Nanobody variants against a bacterial DUF5655 domain-containing protein

Target, a bacterial DUF5655 domain-containing protein: MPTASNKMIGDFSGKPASAAMYTAIESYVMSLGAVTKHLTAQVSFSVNRKFLWVWAYEKTADGTLFLNVRLDRSMEDPHFHRVDQVSANRWNHHVVVKTMEAAESGWLRDLIRAGHEFAAQ

Starting nanobody, numbered sequentially along the chain: EVQLVESGGGLVQPGGSLRLSCTTSTSLSSIFVVGWYRQAPGKQRELVASILSFGDTHYADSMKGRFTISRDNARNTVFLEMNNLTTEDTAVYYCNAVTITLDLREEEYWGQGTQVTVSS

Modelled complex:
Amino acid sequence: MPTASNKMIGDFSGKPASAAMYTAIESYVMSLGAVTKHLTAQVSFSVNRKFLWVWAYEKTADGTLFLNVRLDRSMEDPHFHRVDQVSANRWNHHVVVKTMEAAESGWLRDLIRAGHEFAAQ
Amino acid sequence: EVQLVESGGGLVQPGGSLRLSCTTSTSLSSIFVVGWYRQAPGKQRELVASILSFGDTHYADSMKGRFTISRDNARNTVFLEMNNLTTEDTAVYYCNAVTITLDLREEEYWGQGTQVTVSS
């Protein structure tokens, strides 16, 4: 019977470039400390709460990876594909990553670190 | 809830062209991906092409070079332009939309389909 983890496996199937970018992001996130990884419909990461979601979409070309970083504030940056308010003090910041350079960028790492700080509170 | 209405199907001779339209009840910018699928009699439904909210496209290998997916945000419409059609392209063509909720769940919606028939 398919599960949420089976969907995630299918979404990355045949996408080595997306998987490589994911691995780079995962490596950085796990290095921040106190992080728990969750394998559901997306891969997500938490400290006291979830702050990062990462997924590929099965019907896109290889080399595209989708991220959401949740913060307790909104941020403005041209890198964001979309910023949505979830509740009074929670904001989703969506990023599309298309290169290994972007996946390993200081900008993305700073954003992920901000999410980690939010999640540790 | 997203409603999808397909149009543009019909009868065409081999080598001909058709343009399918899918009009969405919500803004295309709020829809994560819109795709065209097709199902021939006795076959499984298969992806033809998809277009993401930011414009990136994807095509099934067998459709490369003959089909073009595009979008018009002002009209909330996604198009599939099909060229050099053969009898093997005969199928019901379905529009599909996927949205991502604030809780990051995927929600999927289907149109009723439009028939494309390629025959001499």

All structures and binding outcomes described here are computed predictions, not measurements.

1. The first variant is F54Y, in the binder's CDR2, where phenylalanine rests against target F66, H81 and V96. Predicted binding is essentially unchanged. Tyrosine keeps the same partners, although binder S50 loses its hydrogen bond to the backbone of target K59. The ring seems to do the work, with the hydroxyl adding little. The starting design remains the baseline.

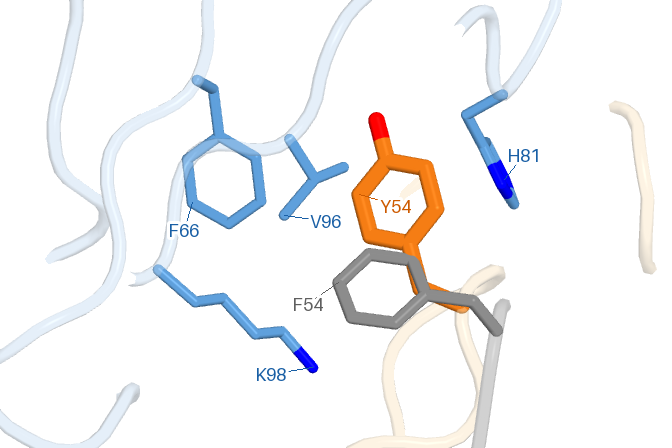
F54Y is shown with target F66, H81, V96 and K98, with the old side chain gray, the new one orange and target residues blue, as in all the close-ups. Dashes in these pictures mark polar contacts in a single prediction; a bond that most other predictions lack is treated as absent in the text.

2. F54E/D56N alters that same ring along with binder D56, which forms a salt bridge with target K98. The pair is predicted to weaken binding greatly and is dropped. No reliable pose emerges. Putting a carboxylate against a largely nonpolar patch and removing the charge opposite a lysine could each be costly, and this variant cannot separate them.

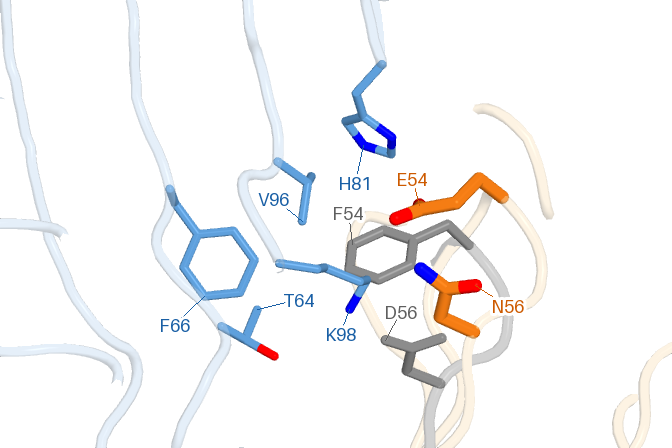
F54E/D56N is shown with target T64, F66, H81, V96 and K98.

3. L102F is in CDR3, where the leucine lies against target D84 and its backbone hydrogen-bonds to target R70 and N92. The predicted effect is strongly negative, and the complex is no longer modelled with confidence. Backbone bonds need the loop to sit precisely, so a bulkier, more rigid side chain may push it out of position. Leucine stays.

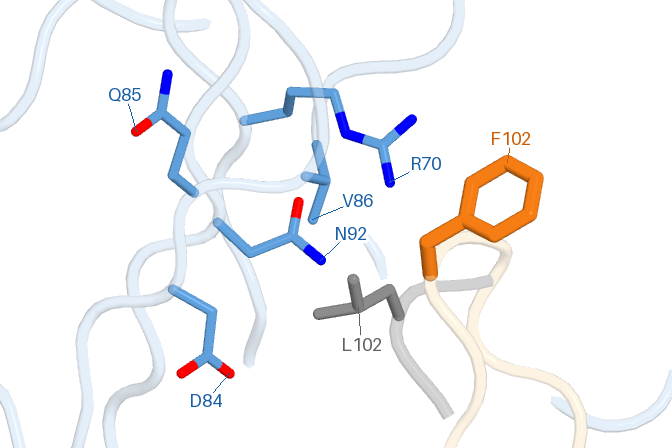
L102F is shown with target R70, D84, Q85, V86 and N92.

4. F54W/H58E changes two CDR2 rings: the phenylalanine on target F66, H81 and V96, and the histidine lying along target K59 and T60. Together the mutations are expected to reduce affinity, so neither is kept. The pose is too uncertain to read. Tryptophan may be too large, or glutamate may cover the target loop poorly despite the nearby lysine.

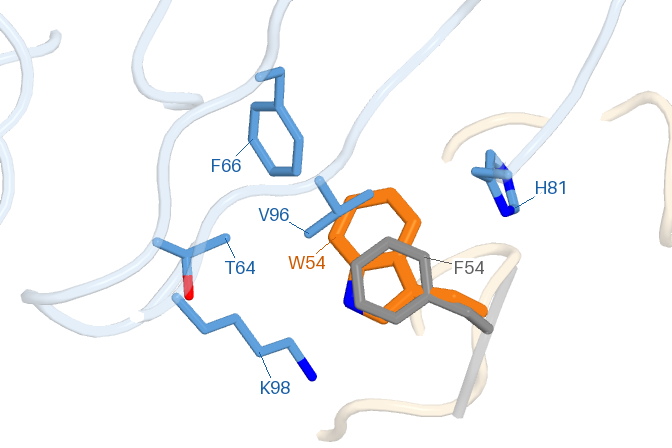
F54W, from the F54W/H58E variant, is shown with target T64, F66, H81, V96 and K98.

5. L104F concerns a CDR3 leucine that nestles against target W53 and N68, with its backbone hydrogen-bonded to target Q42. This is expected to hurt badly, and the baseline stands. There is no dependable placement to inspect. A phenyl ring might seem a natural partner for tryptophan, but I suspect the space suits only a smaller side chain.

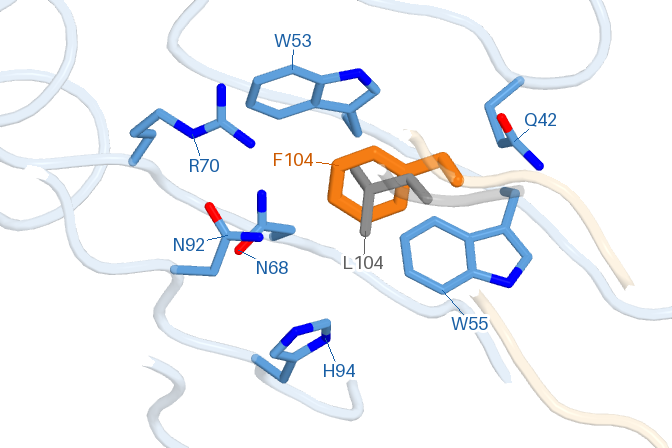
L104F is shown with target Q42, W53, W55, N68, R70, N92 and H94.

6. H58I, made alone, swaps the binder histidine beside target K59 and T60 for a branched aliphatic residue. A large reduction in affinity is predicted, and the mutation is discarded. The binding mode becomes uncertain. Hydrophobicity alone is apparently not enough here; a flat ring may lie along the target loop in a way isoleucine cannot.

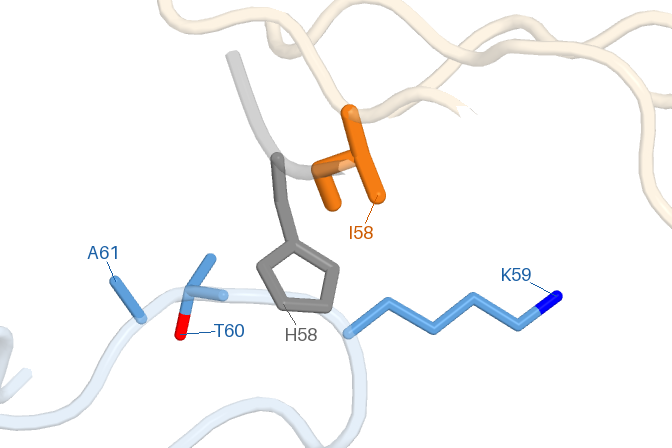
H58I is shown with target K59, T60 and A61.

7. L102R puts a positive charge on the binder where leucine touches target D84. It is predicted to weaken binding severely and is not retained. With no trustworthy pose, there is no evidence of a salt bridge to the aspartate. Target R70 is also close, since it bonds to this residue's backbone, so arginine may bring repulsion as well as excess length.

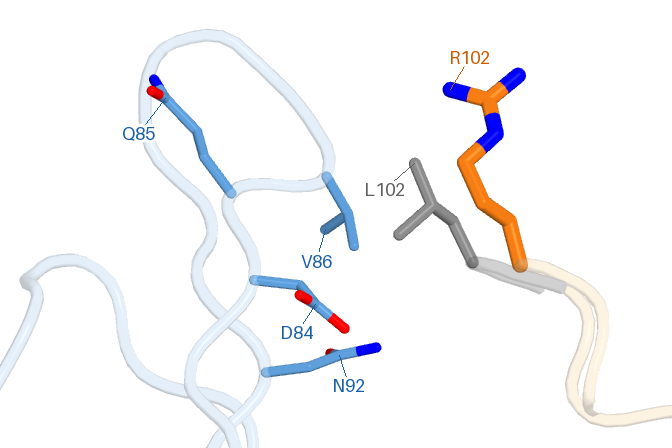
L102R is shown with target D84, Q85, V86 and N92.

8. L104R introduces arginine at the binder leucine that contacts target W53, N68 and Q42. The predicted effect is heavily negative, leaving the baseline as it is. The nanobody cannot be placed confidently. Arginine can stack on tryptophan, but here it would probably have to bury a charge and fit a longer chain. Like the phenylalanine result, this suggests a preference for a compact hydrophobe.

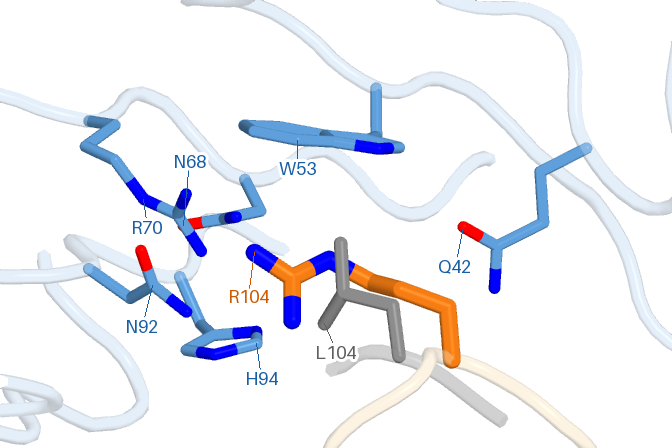
L104R is shown with target Q42, W53, N68, R70, N92 and H94.

9. L52I/D56L reshapes the CDR2 leucine that touches target T60 and F66 and replaces the aspartate paired with target K98. The combination is expected to reduce affinity sharply and is set aside. It yields no convincing pose. Leucine cannot make the salt bridge, which is a plausible cause, but the altered branching at binder position 52 may also contribute.

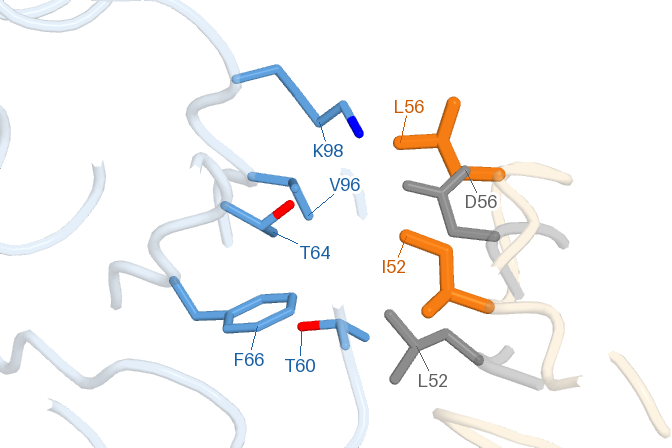
L52I/D56L is shown with target T60, T64, F66, V96 and K98.

10. F32L moves to CDR1, where the binder phenylalanine sits against target Y57 and F66. The mutation is expected to hurt a great deal, and phenylalanine is kept. No well-defined complex is predicted. Leucine is still hydrophobic, but it presumably lacks the broad face that a ring offers to these aromatic neighbours.

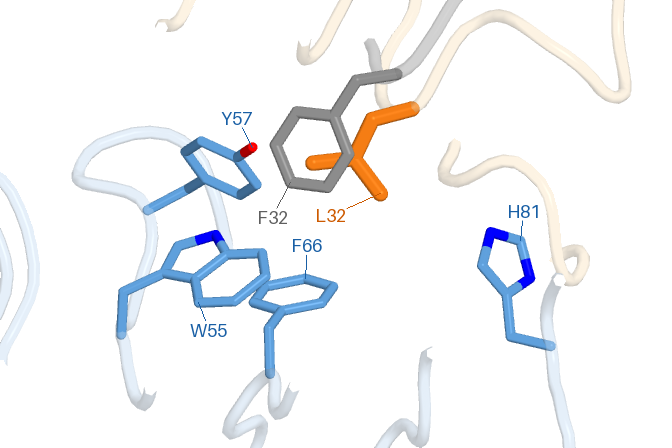
F32L is shown with target W55, Y57, F66 and H81.

11. L52F enlarges the binder leucine that meets target T60 and F66. The predicted effect is about neutral, so the baseline does not change. The ring keeps T60 and trades F66 for target Y57, which binder E106 now touches too. Meanwhile target K59 loses its packing with binder Y37 and H58 and its backbone bond to binder S50. The gains and losses seem to cancel.

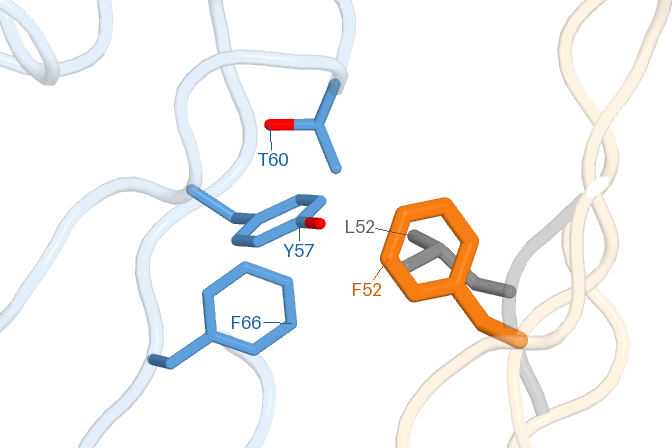
L52F is shown with target Y57, T60 and F66.

12. H58Y substitutes tyrosine for the CDR2 histidine on target K59 and T60. It is predicted to strengthen binding and becomes the new baseline. Tyrosine keeps both contacts and reaches target A61. Binder F54 also gains contact with target K98, while framework Y37 gives up its hydrogen bond to K59. A longer ring probably covers more of this loop, and the contrast with isoleucine suggests that flat shape matters.

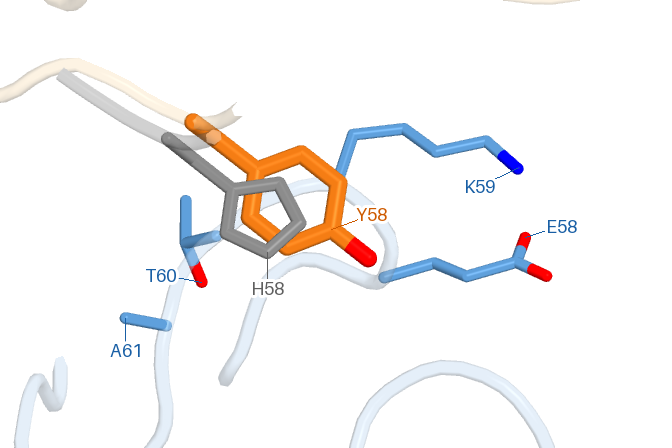
H58Y is shown with target E58, K59, T60 and A61.

13. E106Q, on the H58Y baseline, neutralizes a CDR3 glutamate that forms a salt bridge with target K7. The mutation is expected to enhance affinity and is carried forward. Glutamine still engages K7, now through a hydrogen bond. In the starting model the glutamate also lay near target D11, so the amide may preserve a useful polar contact while avoiding repulsion between like charges.

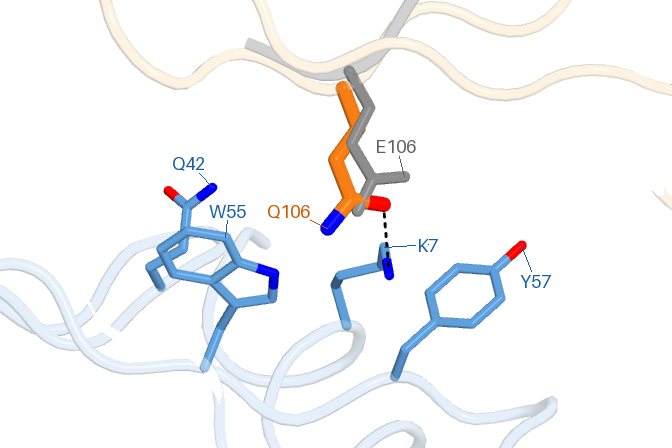
E106Q is shown with target K7, Q42, W55 and Y57.

14. D56N makes the same acid-to-amide exchange in CDR2, at the aspartate salt-bridged to target K98. Here the predicted effect is strongly negative, and aspartate stays. Asparagine still hydrogen-bonds to K98, so the charge itself appears to matter. That could also account for the predicted losses with F54E/D56N and L52I/D56L, and it means those variants say little about their other mutations.

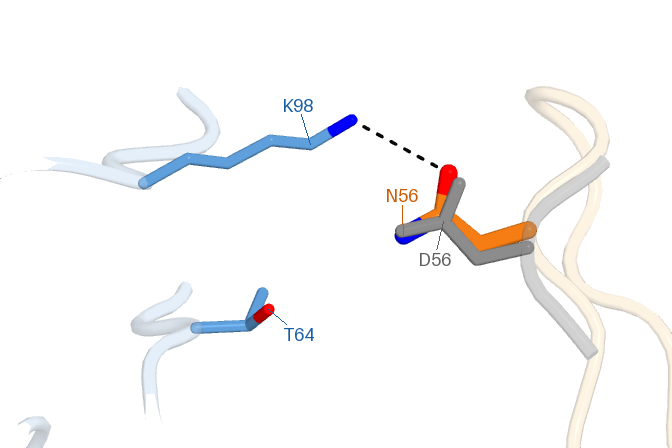
D56N is shown with target T64 and K98.

15. V33I/L104I changes a CDR1 valine that touches target Y57 and the CDR3 leucine, which in the current baseline contacts target W53, W55 and N68 and bonds through its backbone to Q42. The pair is expected to help, and both mutations join the baseline. Each isoleucine keeps its predecessor's partners, while binder I100 now meets target W55 and binder Q106 meets target Y57. Small changes in shape may settle the nanobody more snugly on these aromatics, though neither mutation can be credited alone.

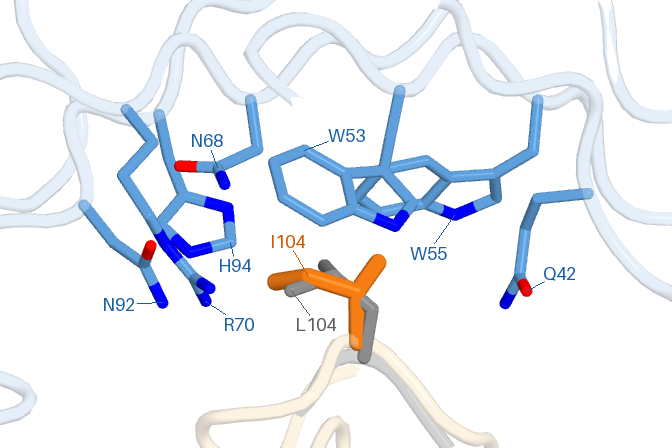
L104I, from the V33I/L104I variant, is shown with target Q42, W53, W55, N68, R70, N92 and H94.

16. F32Y/L102E adds a hydroxyl to the binder ring on target Y57 and F66, and puts an acid in place of the leucine that now touches target D84 and V86. The variant is predicted to weaken binding substantially and is not adopted. Y32 adds target W55 and H81 to its contacts, and binder E108 gains a salt bridge to target K59. E102 keeps the backbone bonds and V86 but loses D84, and binder F54 loses target K98. Repulsion between E102 and D84 is a reasonable guess, although the tyrosine may share the blame. Extra contacts evidently need not mean better predicted binding.

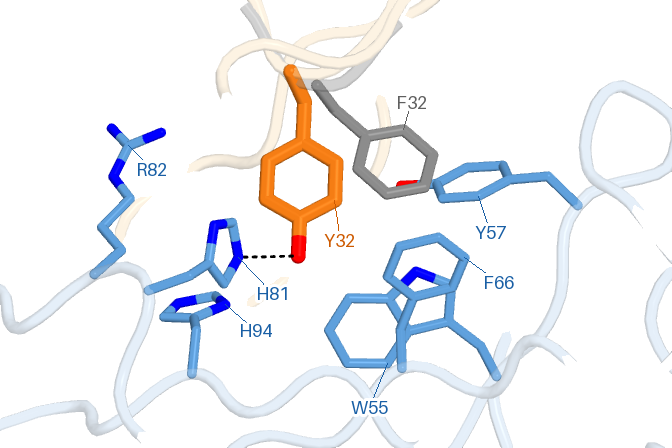
F32Y, from the F32Y/L102E variant, is shown with target W55, Y57, F66, H81, R82 and H94.

17. F32L is tried again, now with V33I/H58Y/L104I/E106Q in place and the binder phenylalanine still against target Y57 and F66. It is expected to reduce affinity, though less drastically than before, and is left out. This time a pose is modelled, with leucine touching both aromatics. Binder I33, Y37 and N96 gain contacts with target K59, but binder S53 loses its hydrogen bond to target H81 and F54 loses target K98. The smaller residue may let the nanobody shift, with the other mutations cushioning the loss.

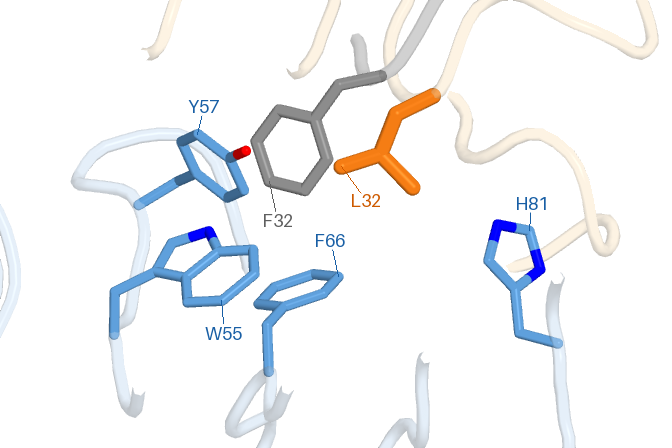
F32L, in the V33I/H58Y/L104I/E106Q background, is shown with target W55, Y57, F66 and H81.

The best design overall is V33I/H58Y/L104I/E106Q, which has a confidently modelled interface and is predicted to bind far more strongly than the starting nanobody.

Final sequence: EVQLVESGGGLVQPGGSLRLSCTTSTSLSSIFIVGWYRQAPGKQRELVASILSFGDTYYADSMKGRFTISRDNARNTVFLEMNNLTTEDTAVYYCNAVTITLDIRQEEYWGQGTQVTVSS

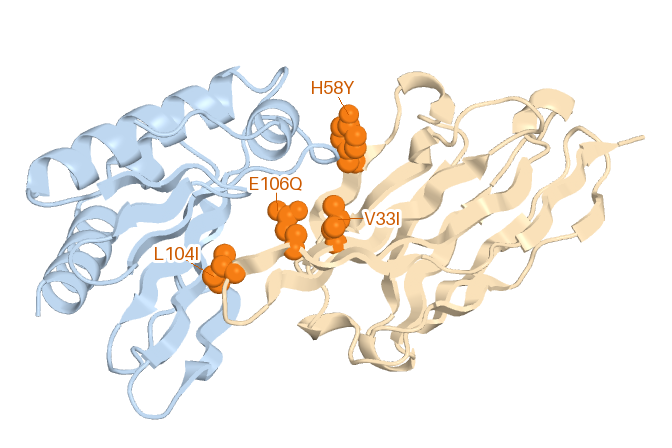
The whole final complex is shown with the target pale blue, the binder pale orange and the side chains that differ from the start as orange spheres.

The predictions favor a binder that covers this target's exposed aromatics with well-fitted hydrophobic side chains. In CDR1, that means phenylalanine rather than leucine at position 32, against target Y57 and F66, with I33 alongside on Y57. In CDR2, position 54 accepts phenylalanine or tyrosine over target F66, H81 and V96, and position 52 takes leucine or phenylalanine. Position 58 does best with tyrosine along target K59 to A61, and poorly with isoleucine. Binder S50 and S53 add hydrogen bonds to the K59 backbone and to H81.

In CDR3, the models prefer compact aliphatic residues: leucine at 102, against target D84 and V86, and isoleucine or leucine at 104, against target W53, W55 and N68. Their backbones bond to target R70, N92 and Q42, and phenylalanine or arginine is best avoided at either position. Glutamate at 102 is also suspect, though it was tried only in combination.

Charge has to be judged site by site. The predictions favor keeping aspartate at binder position 56 opposite target K98, but prefer neutral glutamine at 106, where target K7 has the acidic D11 nearby.